# A nanobody against a DUF1801 domain, one mutation at a time

The most distinctive residue at this site is a histidine on the target, at the end of a helical stretch otherwise lined with small and apolar side chains. The target is a DUF1801 domain-containing protein from Maritimibacter, and the binder is a nanobody. Structures and binding effects alike are computed, not measured: each verdict rests on how a structure prediction model rated the interface.

Target sequence: MAGKAETDDMKALAQRLVAIIHAALPDATLGQKWNAPSFAVAGRDLITLNLPPKGGQVRVIFHRGAKAKDTDTGARLIDEPEGRLTWPSDQRAIACFKLGEDIDGDWLSRVCQNWVRAAALG

Starting binder sequence: QVQLVESGGGLVQPGGRLRLSCAASGFTSPILLMQWYRQSPGTERELVAAILLDTGRTDYGDSVKGRFTISRDNAKTTVYLEMNSLKPEDTATYYCSAFSNFQFYWGRGTQVTVSS

Predicted structure:
Amino acid sequence: MAGKAETDDMKALAQRLVAIIHAALPDATLGQKWNAPSFAVAGRDLITLNLPPKGGQVRVIFHRGAKAKDTDTGARLIDEPEGRLTWPSDQRAIACFKLGEDIDGDWLSRVCQNWVRAAALG
Amino acid sequence: QVQLVESGGGLVQPGGRLRLSCAASGFTSPILLMQWYRQSPGTERELVAAILLDTGRTDYGDSVKGRFTISRDNAKTTVYLEMNSLKPEDTATYYCSAFSNFQFYWGRGTQVTVSS
């Protein structure tokens, strides 16, 4: 019972993020992988969203799929000079969004476009 | 109870046409996106067409571009798939999907068979 209103608000935030990403990527197809929304370009799933069980944030996850080789050398797939991404590895990055924050749609759009462009080159 | 009900499938000759419908009911949150997928035995489910219900933006699988058209009714509770110039390779079960409340929902499917 506690947290139901917050869960609904988190889902609404997540859907707004989906809309921003989809508008930023005219060549992406929104589908699903493992019951999560996933954006694919040229048949490659590159961006997904999740709501962690602990709540508090929506995560936009930038990746190159399970089969792509990845490293953790500091050679990040894209340059993101504002330092707003978290990098679990060189080819995996996470943007976090919380309730009550203004969504910087321009920043998110640029990151999505840069990610797709960089992923297409490798 | 959320439901997606497909209809309009059937048997048709090559070159024929069909119109599929998917009626959505029981949704308490806005539906952002509705899609048609198809699957033949022994294959993975493939995206056929998609429509964003707020903007009307559409997307199509490469194999159906120019032949199929997705559209929506004014109430945004039903989507249609107009299928023209049908080919034997279009034979499949066609499934409706909806994205609402950060979840994907699926209908039970309708069979389309294209055979001479």

Residues are numbered sequentially along each chain, not by an antibody scheme. The histidine is H22. In the starting model, R57 in the binder's CDR2 packs against it and hydrogen-bonds to it, while also reaching the backbone of neighboring target residues. Binder residues L32, L33 and Q35 in CDR1 meet target V18 and L30, and the CDR3 aromatics F99, F102 and F104 cover an apolar patch around target P37. Below, "the template" is the best design so far, and each candidate is compared with it.

## 1. F102->H

Regarding the target, the F102->H variant is predicted to be a far worse binder than the template, which stays as it was. In the template, F102 in CDR3 packs against target K11, A14, P37, L49 and L51, and its own backbone hydrogen-bonds to Q15. With H102 the model finds no placement it trusts. Histidine is smaller and more polar, so in this setting it probably gives up too much apolar contact.

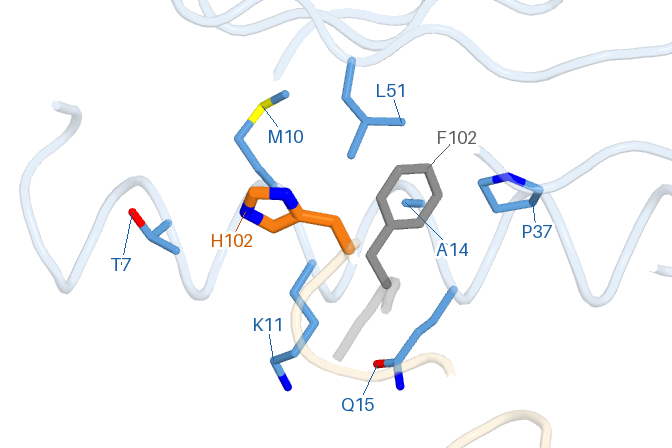
Close-up of F102->H, old side chain gray and new one orange, with target residues including K11, A14, P37 and L51 in blue. Here and below, any dashes link polar atoms that lie close in one sampled model; the text goes by what most predictions agree on, which may be fewer bonds.

## 2. L32->M

In comparison to the template, the binder carrying L32->M shows a predicted gain in affinity for the target, and it becomes the new template. L32 in CDR1 packs against target V18; M32 keeps that contact and adds A19. Elsewhere, F102 now touches V18 and W106 hydrogen-bonds to Q32, while N101 loses its backbone hydrogen bond to Q15. A longer apolar side chain plausibly suits this helical surface.

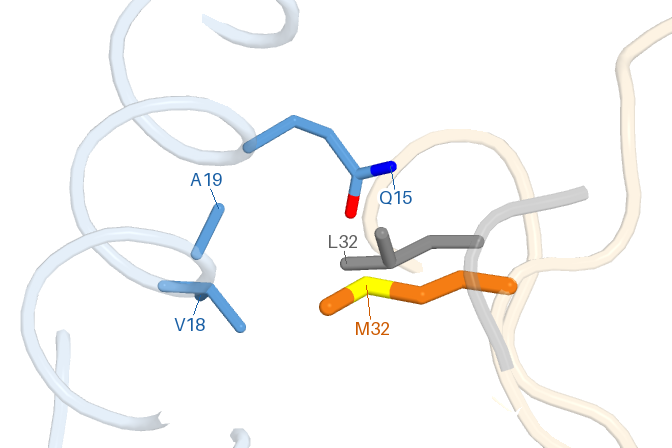
Close-up of L32->M beside target residues Q15, V18 and A19.

## 3. R57->Q

Carrying R57->Q, the binder is expected to attach to the target far less firmly, and the template is kept. R57 in CDR2 packs against target H22 and P26, hydrogen-bonds to H22, and its side chain also bonds to the backbone of H22, L25, P26 and A28. Q57 leaves the model without a dependable pose. Glutamine is shorter and uncharged, so it likely cannot sustain such a broad set of contacts.

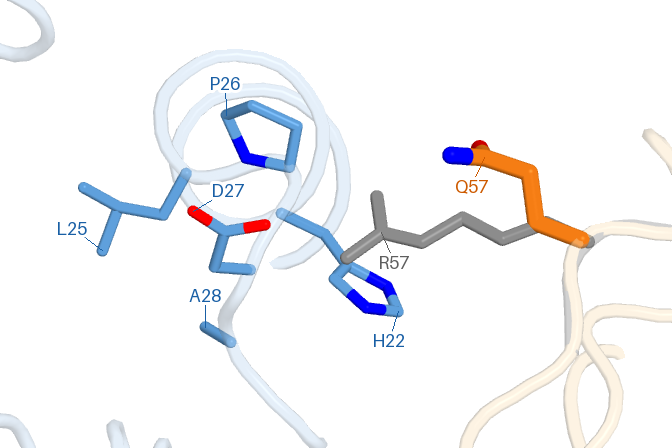
Close-up of R57->Q, the variant laid onto the earlier design's pose, near target residues H22, L25, P26 and A28.

## 4. P30->D

If P30->D is applied to the binder, binding is predicted to go up, and this candidate becomes the template. P30 in CDR1 has no lasting contact with the target; D30 only grazes K11. The whole pose shifts, however. Q35 now packs on G31 and hydrogen-bonds to its backbone and to Q32, while L47 leaves T29, L52 leaves H22, and R57 drops its bond to the backbone of L25. An acid near a lysine is favorable in charge, but the contact is so slight that the shift may matter as much.

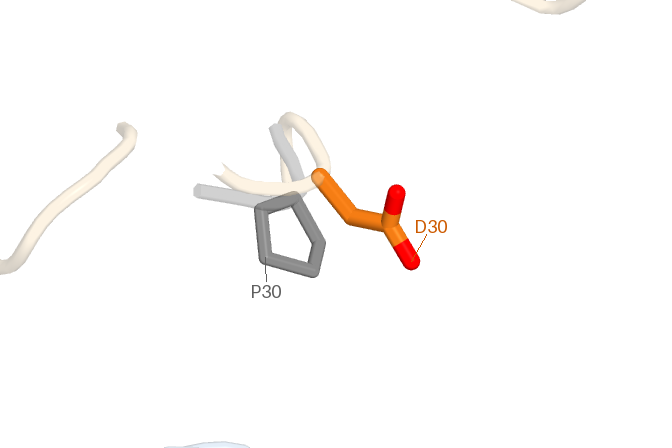
Close-up of P30->D, the old binder laid onto the new pose, with no target residue close enough to be drawn.

## 5. D59->W

Regarding the target, the D59->W variant is predicted to be a worse binder than the template, which is retained. D59 in CDR2 hydrogen-bonds to target H22 and to the backbone of L30, and packs on T29. W59 keeps only T29. The pose moves: F99 gains L30 and F102 gains A14 and a backbone hydrogen bond to Q15, but Q35 loses its contacts with G31 and Q32. Bulk appears to be a poor trade for a small, charged side chain here.

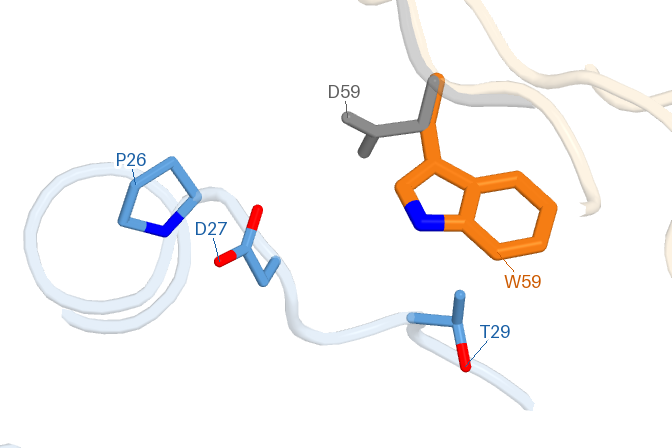
Close-up of D59->W, the old binder laid onto the new pose, near target residues P26, D27 and T29.

## 6. R57->L and F104->V

In comparison to the template, the binder carrying R57->L and F104->V shows a large predicted loss of affinity for the target, so neither mutation is carried forward. R57 packs on target H22. F104 in CDR3 packs on Q32, N35, A36 and P37, and its backbone hydrogen-bonds to N35. Neither replacement gets a reliable placement. One mutation removes a charge and the other an aromatic ring, and this pair cannot say which costs more.

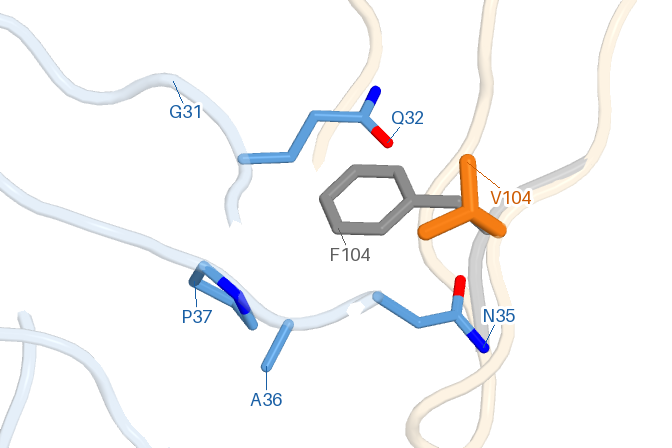
Close-up of F104->V, the variant laid onto the earlier design's pose, near target residues G31, Q32, N35, A36 and P37.

## 7. L52->F

Carrying L52->F, the binder is expected to attach to the target less firmly, and the template stands. L52 in CDR2 packs on target V18 and L30; F52 holds L30 but trades V18 for H22. M32 gains A19, F99 gains Q15 and F102 gains A14, yet Q35 again loses G31 and Q32. Both side chains are apolar, so the larger size of phenylalanine is the likelier problem.

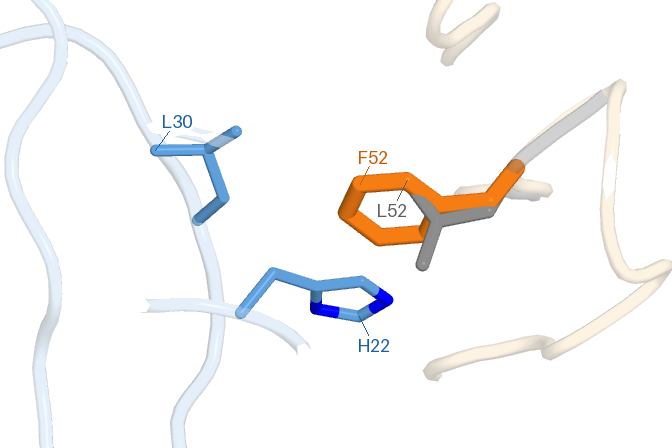
Close-up of L52->F, the old binder laid onto the new pose, near target residues H22 and L30.

## 8. F99->G and F104->L

If F99->G and F104->L are applied to the binder, binding is predicted to go down sharply, and the template is unchanged. F99 packs on target P37 and L51, while F104 covers Q32, N35, A36 and P37 and bonds to N35 through its backbone. The model offers no trustworthy position for either new residue. Two aromatic rings leave the same apolar patch at once, which probably hurts, though their shares cannot be separated.

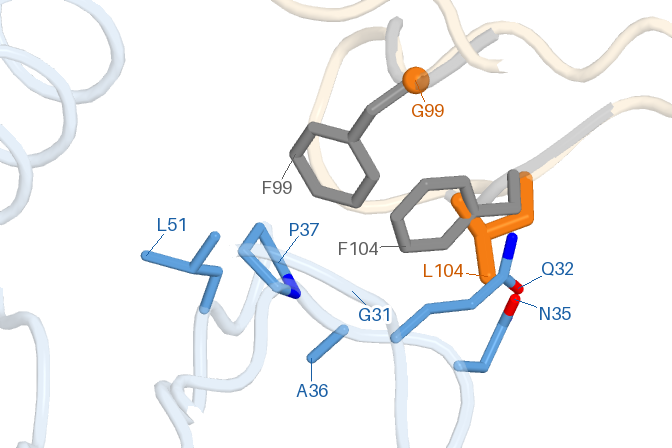
Close-up of F99->G and F104->L, the variant laid onto the earlier design's pose, near target residues Q32, N35, A36, P37 and L51.

## 9. A50->N

Regarding the target, the A50->N variant is predicted to be a far worse binder than the template, which remains in place. A50 in CDR2 just brushes target L30, and N50 just brushes T29 and L30. Around it, L52 gains H22, R57 gains a bond to the backbone of A28 and F102 gains A14, while M32 loses Q15 and Q35 loses G31. Asparagine is larger and more polar than alanine, but the contacts alone don't account for so large a drop.

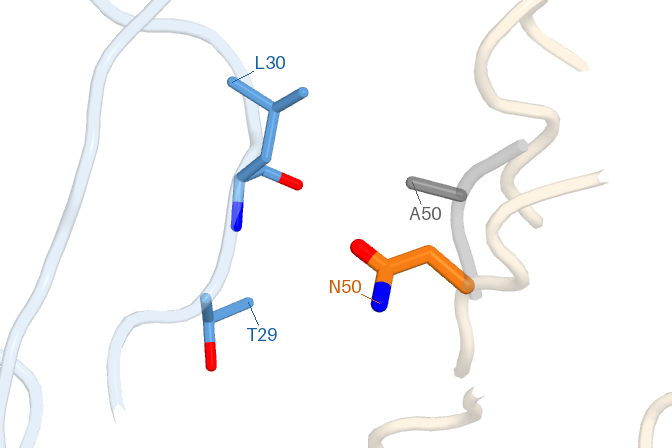
Close-up of A50->N beside target residues T29 and L30.

## 10. F102->H

In comparison to the template, the binder carrying F102->H shows a large predicted gain in affinity for the target, and it becomes the new template. The same mutation fared badly in the first trial, but the binder now has M32, D30 and a different pose. Here F102 packs on target T7, M10, K11 and P53, whereas H102 packs on L51 and P53. D30 now packs on K11 and forms a salt bridge with it, despite sitting near the like-charged D8. The smaller histidine may leave K11 freer to pair with D30.

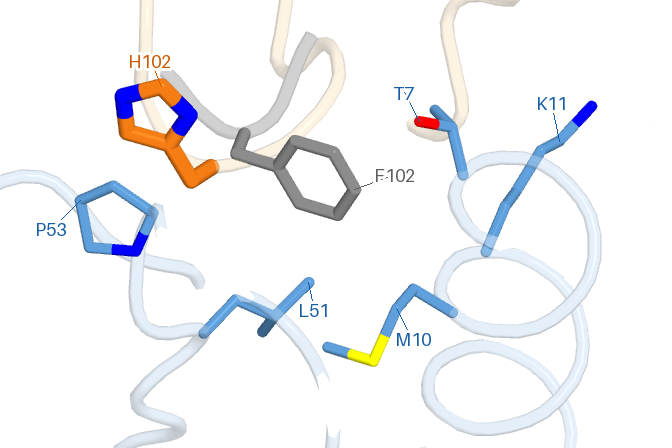
Close-up of F102->H beside target residues T7, M10, K11, L51 and P53.

## 11. D59->W

Carrying D59->W, the binder is expected to attach to the target far less firmly, and the template holds. D59 still hydrogen-bonds to target H22 and to the backbone of L30, and packs on T29. This time W59 has no credible pose at all. As before, a large aromatic seems unable to stand in for a compact acid.

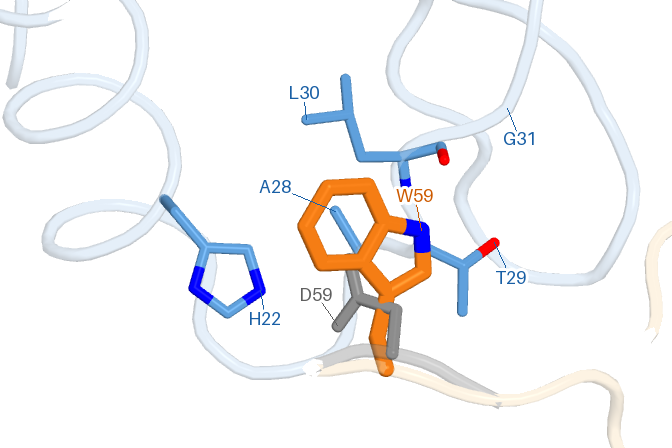
Close-up of D59->W, the variant laid onto the earlier design's pose, near target residues H22, T29, L30 and G31.

## 12. R57->K

If R57->K is applied to the binder, binding is predicted to go down, and the template is kept. R57 packs on target H22 and hydrogen-bonds to it; K57 keeps the packing but loses the bond. Since the positive charge is preserved, charge alone is probably not what this position supplies.

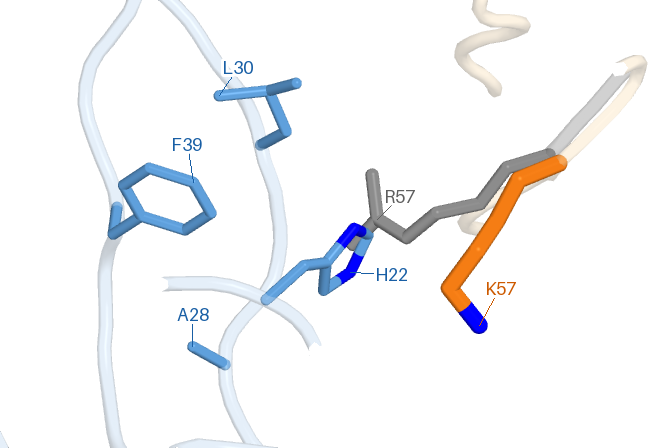
Close-up of R57->K beside target residues H22, A28, L30 and F39.

## 13. S29->T

Regarding the target, the S29->T variant is predicted to be about as good a binder as the template, which is not replaced. S29 in CDR1 makes only marginal contact with target T7, and T29 packs on it properly. One extra methyl group against a threonine is a small change, and it seems to buy little.

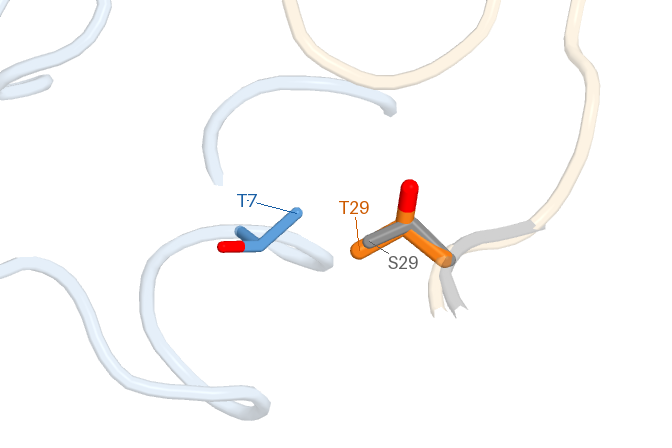
Close-up of S29->T beside target residue T7.

## 14. Q35->D

In comparison to the template, the binder carrying Q35->D shows a large predicted loss of affinity for the target, so the mutation is dropped. The Q35 side chain hydrogen-bonds to the backbone of target L30 and G31 and to Q32, and packs on G31. D35 yields no pose worth trusting. Aspartate is shorter and negatively charged, and likely cannot keep this network together.

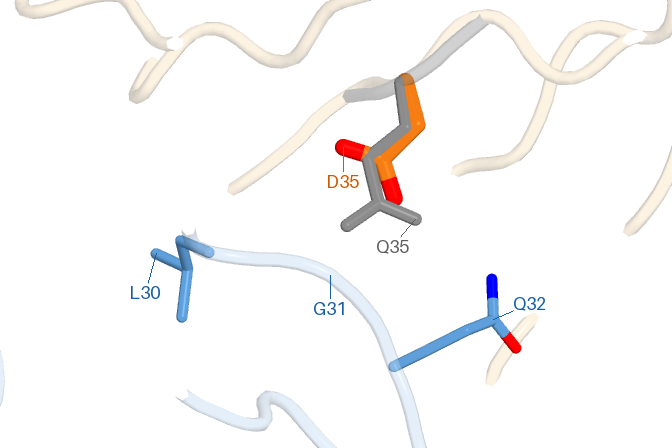
Close-up of Q35->D, the variant laid onto the earlier design's pose, near target residues L30, G31 and Q32.

## 15. F104->V

Carrying F104->V, the binder is expected to attach to the target far less firmly, and the template persists. F104 packs on target Q32, N35, A36 and P37, with its backbone bonded to N35; V104 has no convincing placement. This mutation now stands alone, so losing the ring is enough to cause a severe predicted drop. Valine is apolar too, which points to size or aromaticity.

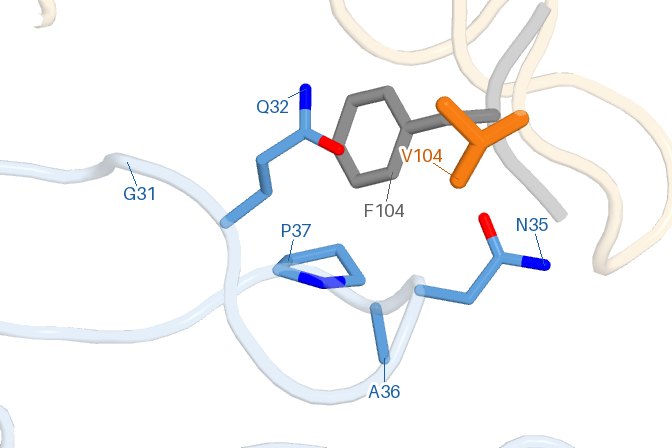
Close-up of F104->V, the variant laid onto the earlier design's pose, near target residues G31, Q32, N35, A36 and P37.

## 16. G56->D

If G56->D is applied to the binder, binding is predicted to stay roughly flat, and the template does not change. Neither G56 in CDR2 nor D56 has a lasting contact with the target. A charge added where nothing touches would be expected to matter little.

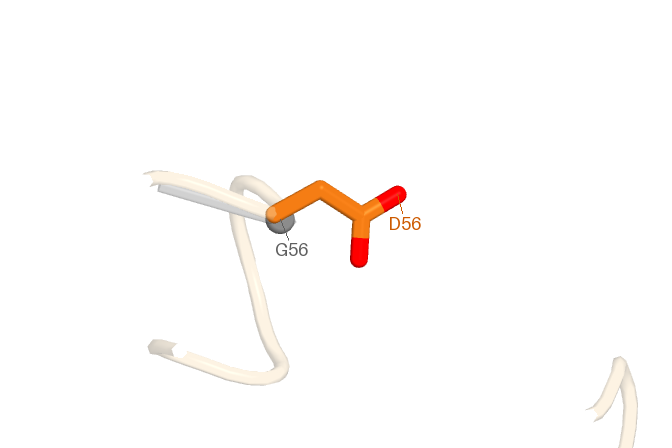
Close-up of G56->D, with no target residue close enough to be drawn.

## 17. M32->F and F104->L

Regarding the target, the variant with M32->F and F104->L is predicted to be a far worse binder than the template, which stays. M32 packs on target K11, A14 and Q15, and F104 on Q32, N35, A36 and P37. Both new side chains lack a confident position. Loss of the F104 ring is a plausible cause, but F32 is never tested alone here, so its own effect stays open.

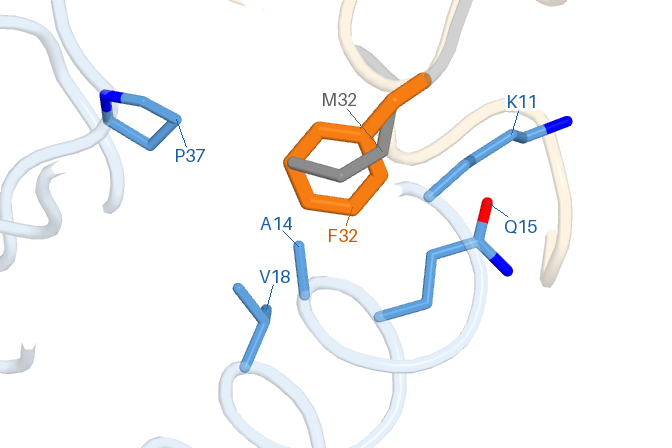
Close-up of M32->F, the variant laid onto the earlier design's pose, near target residues K11, A14, Q15, V18 and P37.

## 18. L52->D

In comparison to the template, the binder carrying L52->D shows a large predicted loss of affinity for the target, and the template survives. L52 packs on target V18 and L30, and D52 leaves the model with no pose it can support. A charged side chain facing two apolar ones is likely to be costly.

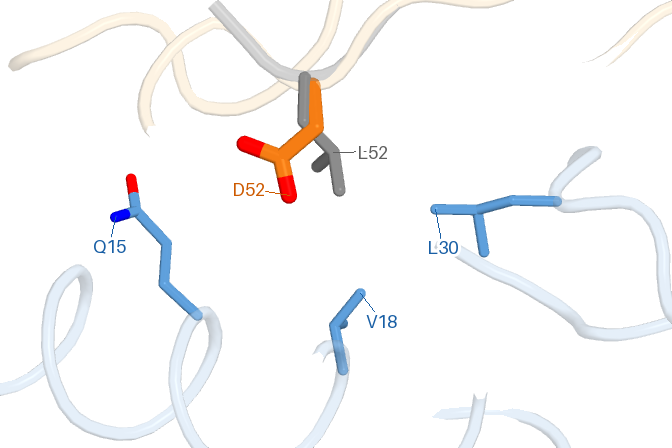
Close-up of L52->D, the variant laid onto the earlier design's pose, near target residues Q15, V18 and L30.

## 19. M32->W and N101->G

Carrying M32->W and N101->G, the binder is expected to attach to the target more firmly, and it becomes the template. W32 keeps M32's contacts with target K11, A14 and Q15 and adds V18. In CDR3, N101 packs on T7, while G101 merely skims T7 and L51; D54 also stops packing on Q15. The broader aromatic surface of W32 may help, but the two mutations are not separated.

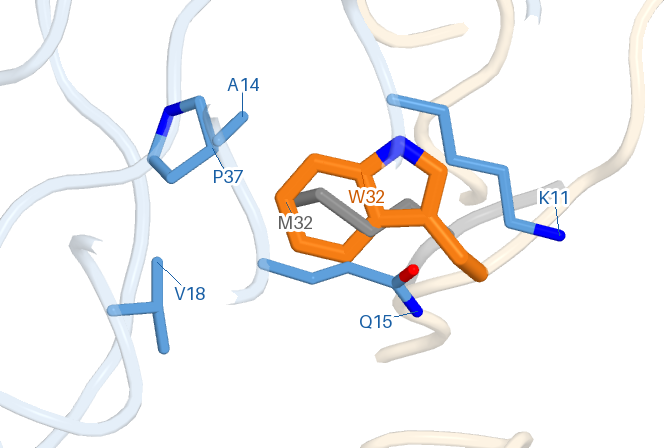
Close-up of M32->W beside target residues K11, A14, Q15, V18 and P37.

## The final design

The last template is the overall best, and it is predicted to bind far better than the start. It carries P30->D, L32->W, N101->G and F102->H.

Final binder sequence: QVQLVESGGGLVQPGGRLRLSCAASGFTSDIWLMQWYRQSPGTERELVAAILLDTGRTDYGDSVKGRFTISRDNAKTTVYLEMNSLKPEDTATYYCSAFSGHQFYWGRGTQVTVSS

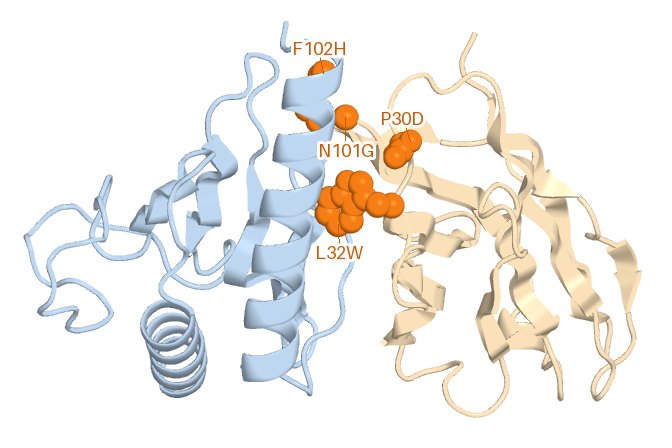
The whole final complex, target pale blue and binder pale orange, with the side chains that differ from the start as orange spheres.

## What this target wants from a binder

The predictions favor keeping an aromatic at F104 against target Q32, N35, A36 and P37: valine alone is enough for a severe drop, while leucine was tried only alongside other mutations. They favor a neutral, hydrogen-bonding glutamine at Q35 for the L30 to Q32 loop, and an arginine at R57 for H22, since lysine is predicted to be worse and glutamine much worse. D59 is best left as a compact acid; tryptophan does poorly there in both settings.

Position 52 wants a mid-sized apolar side chain against V18 and L30, with phenylalanine disfavored and aspartate more so. A50 is best kept small. Position 32 rewards apolar reach along the helix: methionine improves on leucine, and tryptophan looks better still, though it arrived with N101->G. An acid at position 30 suits K11, most clearly once H102 is present.

Position 102 carries the broadest lesson. Histidine is predicted to hurt in one background and help greatly in another, so a rejected mutation may deserve a second look once its neighbors change. Positions 29 and 56 appear tolerant and offer little to gain from the changes tried. Above all, the predictions advise against placing charge on the apolar surface or stripping rings from the patch around P37.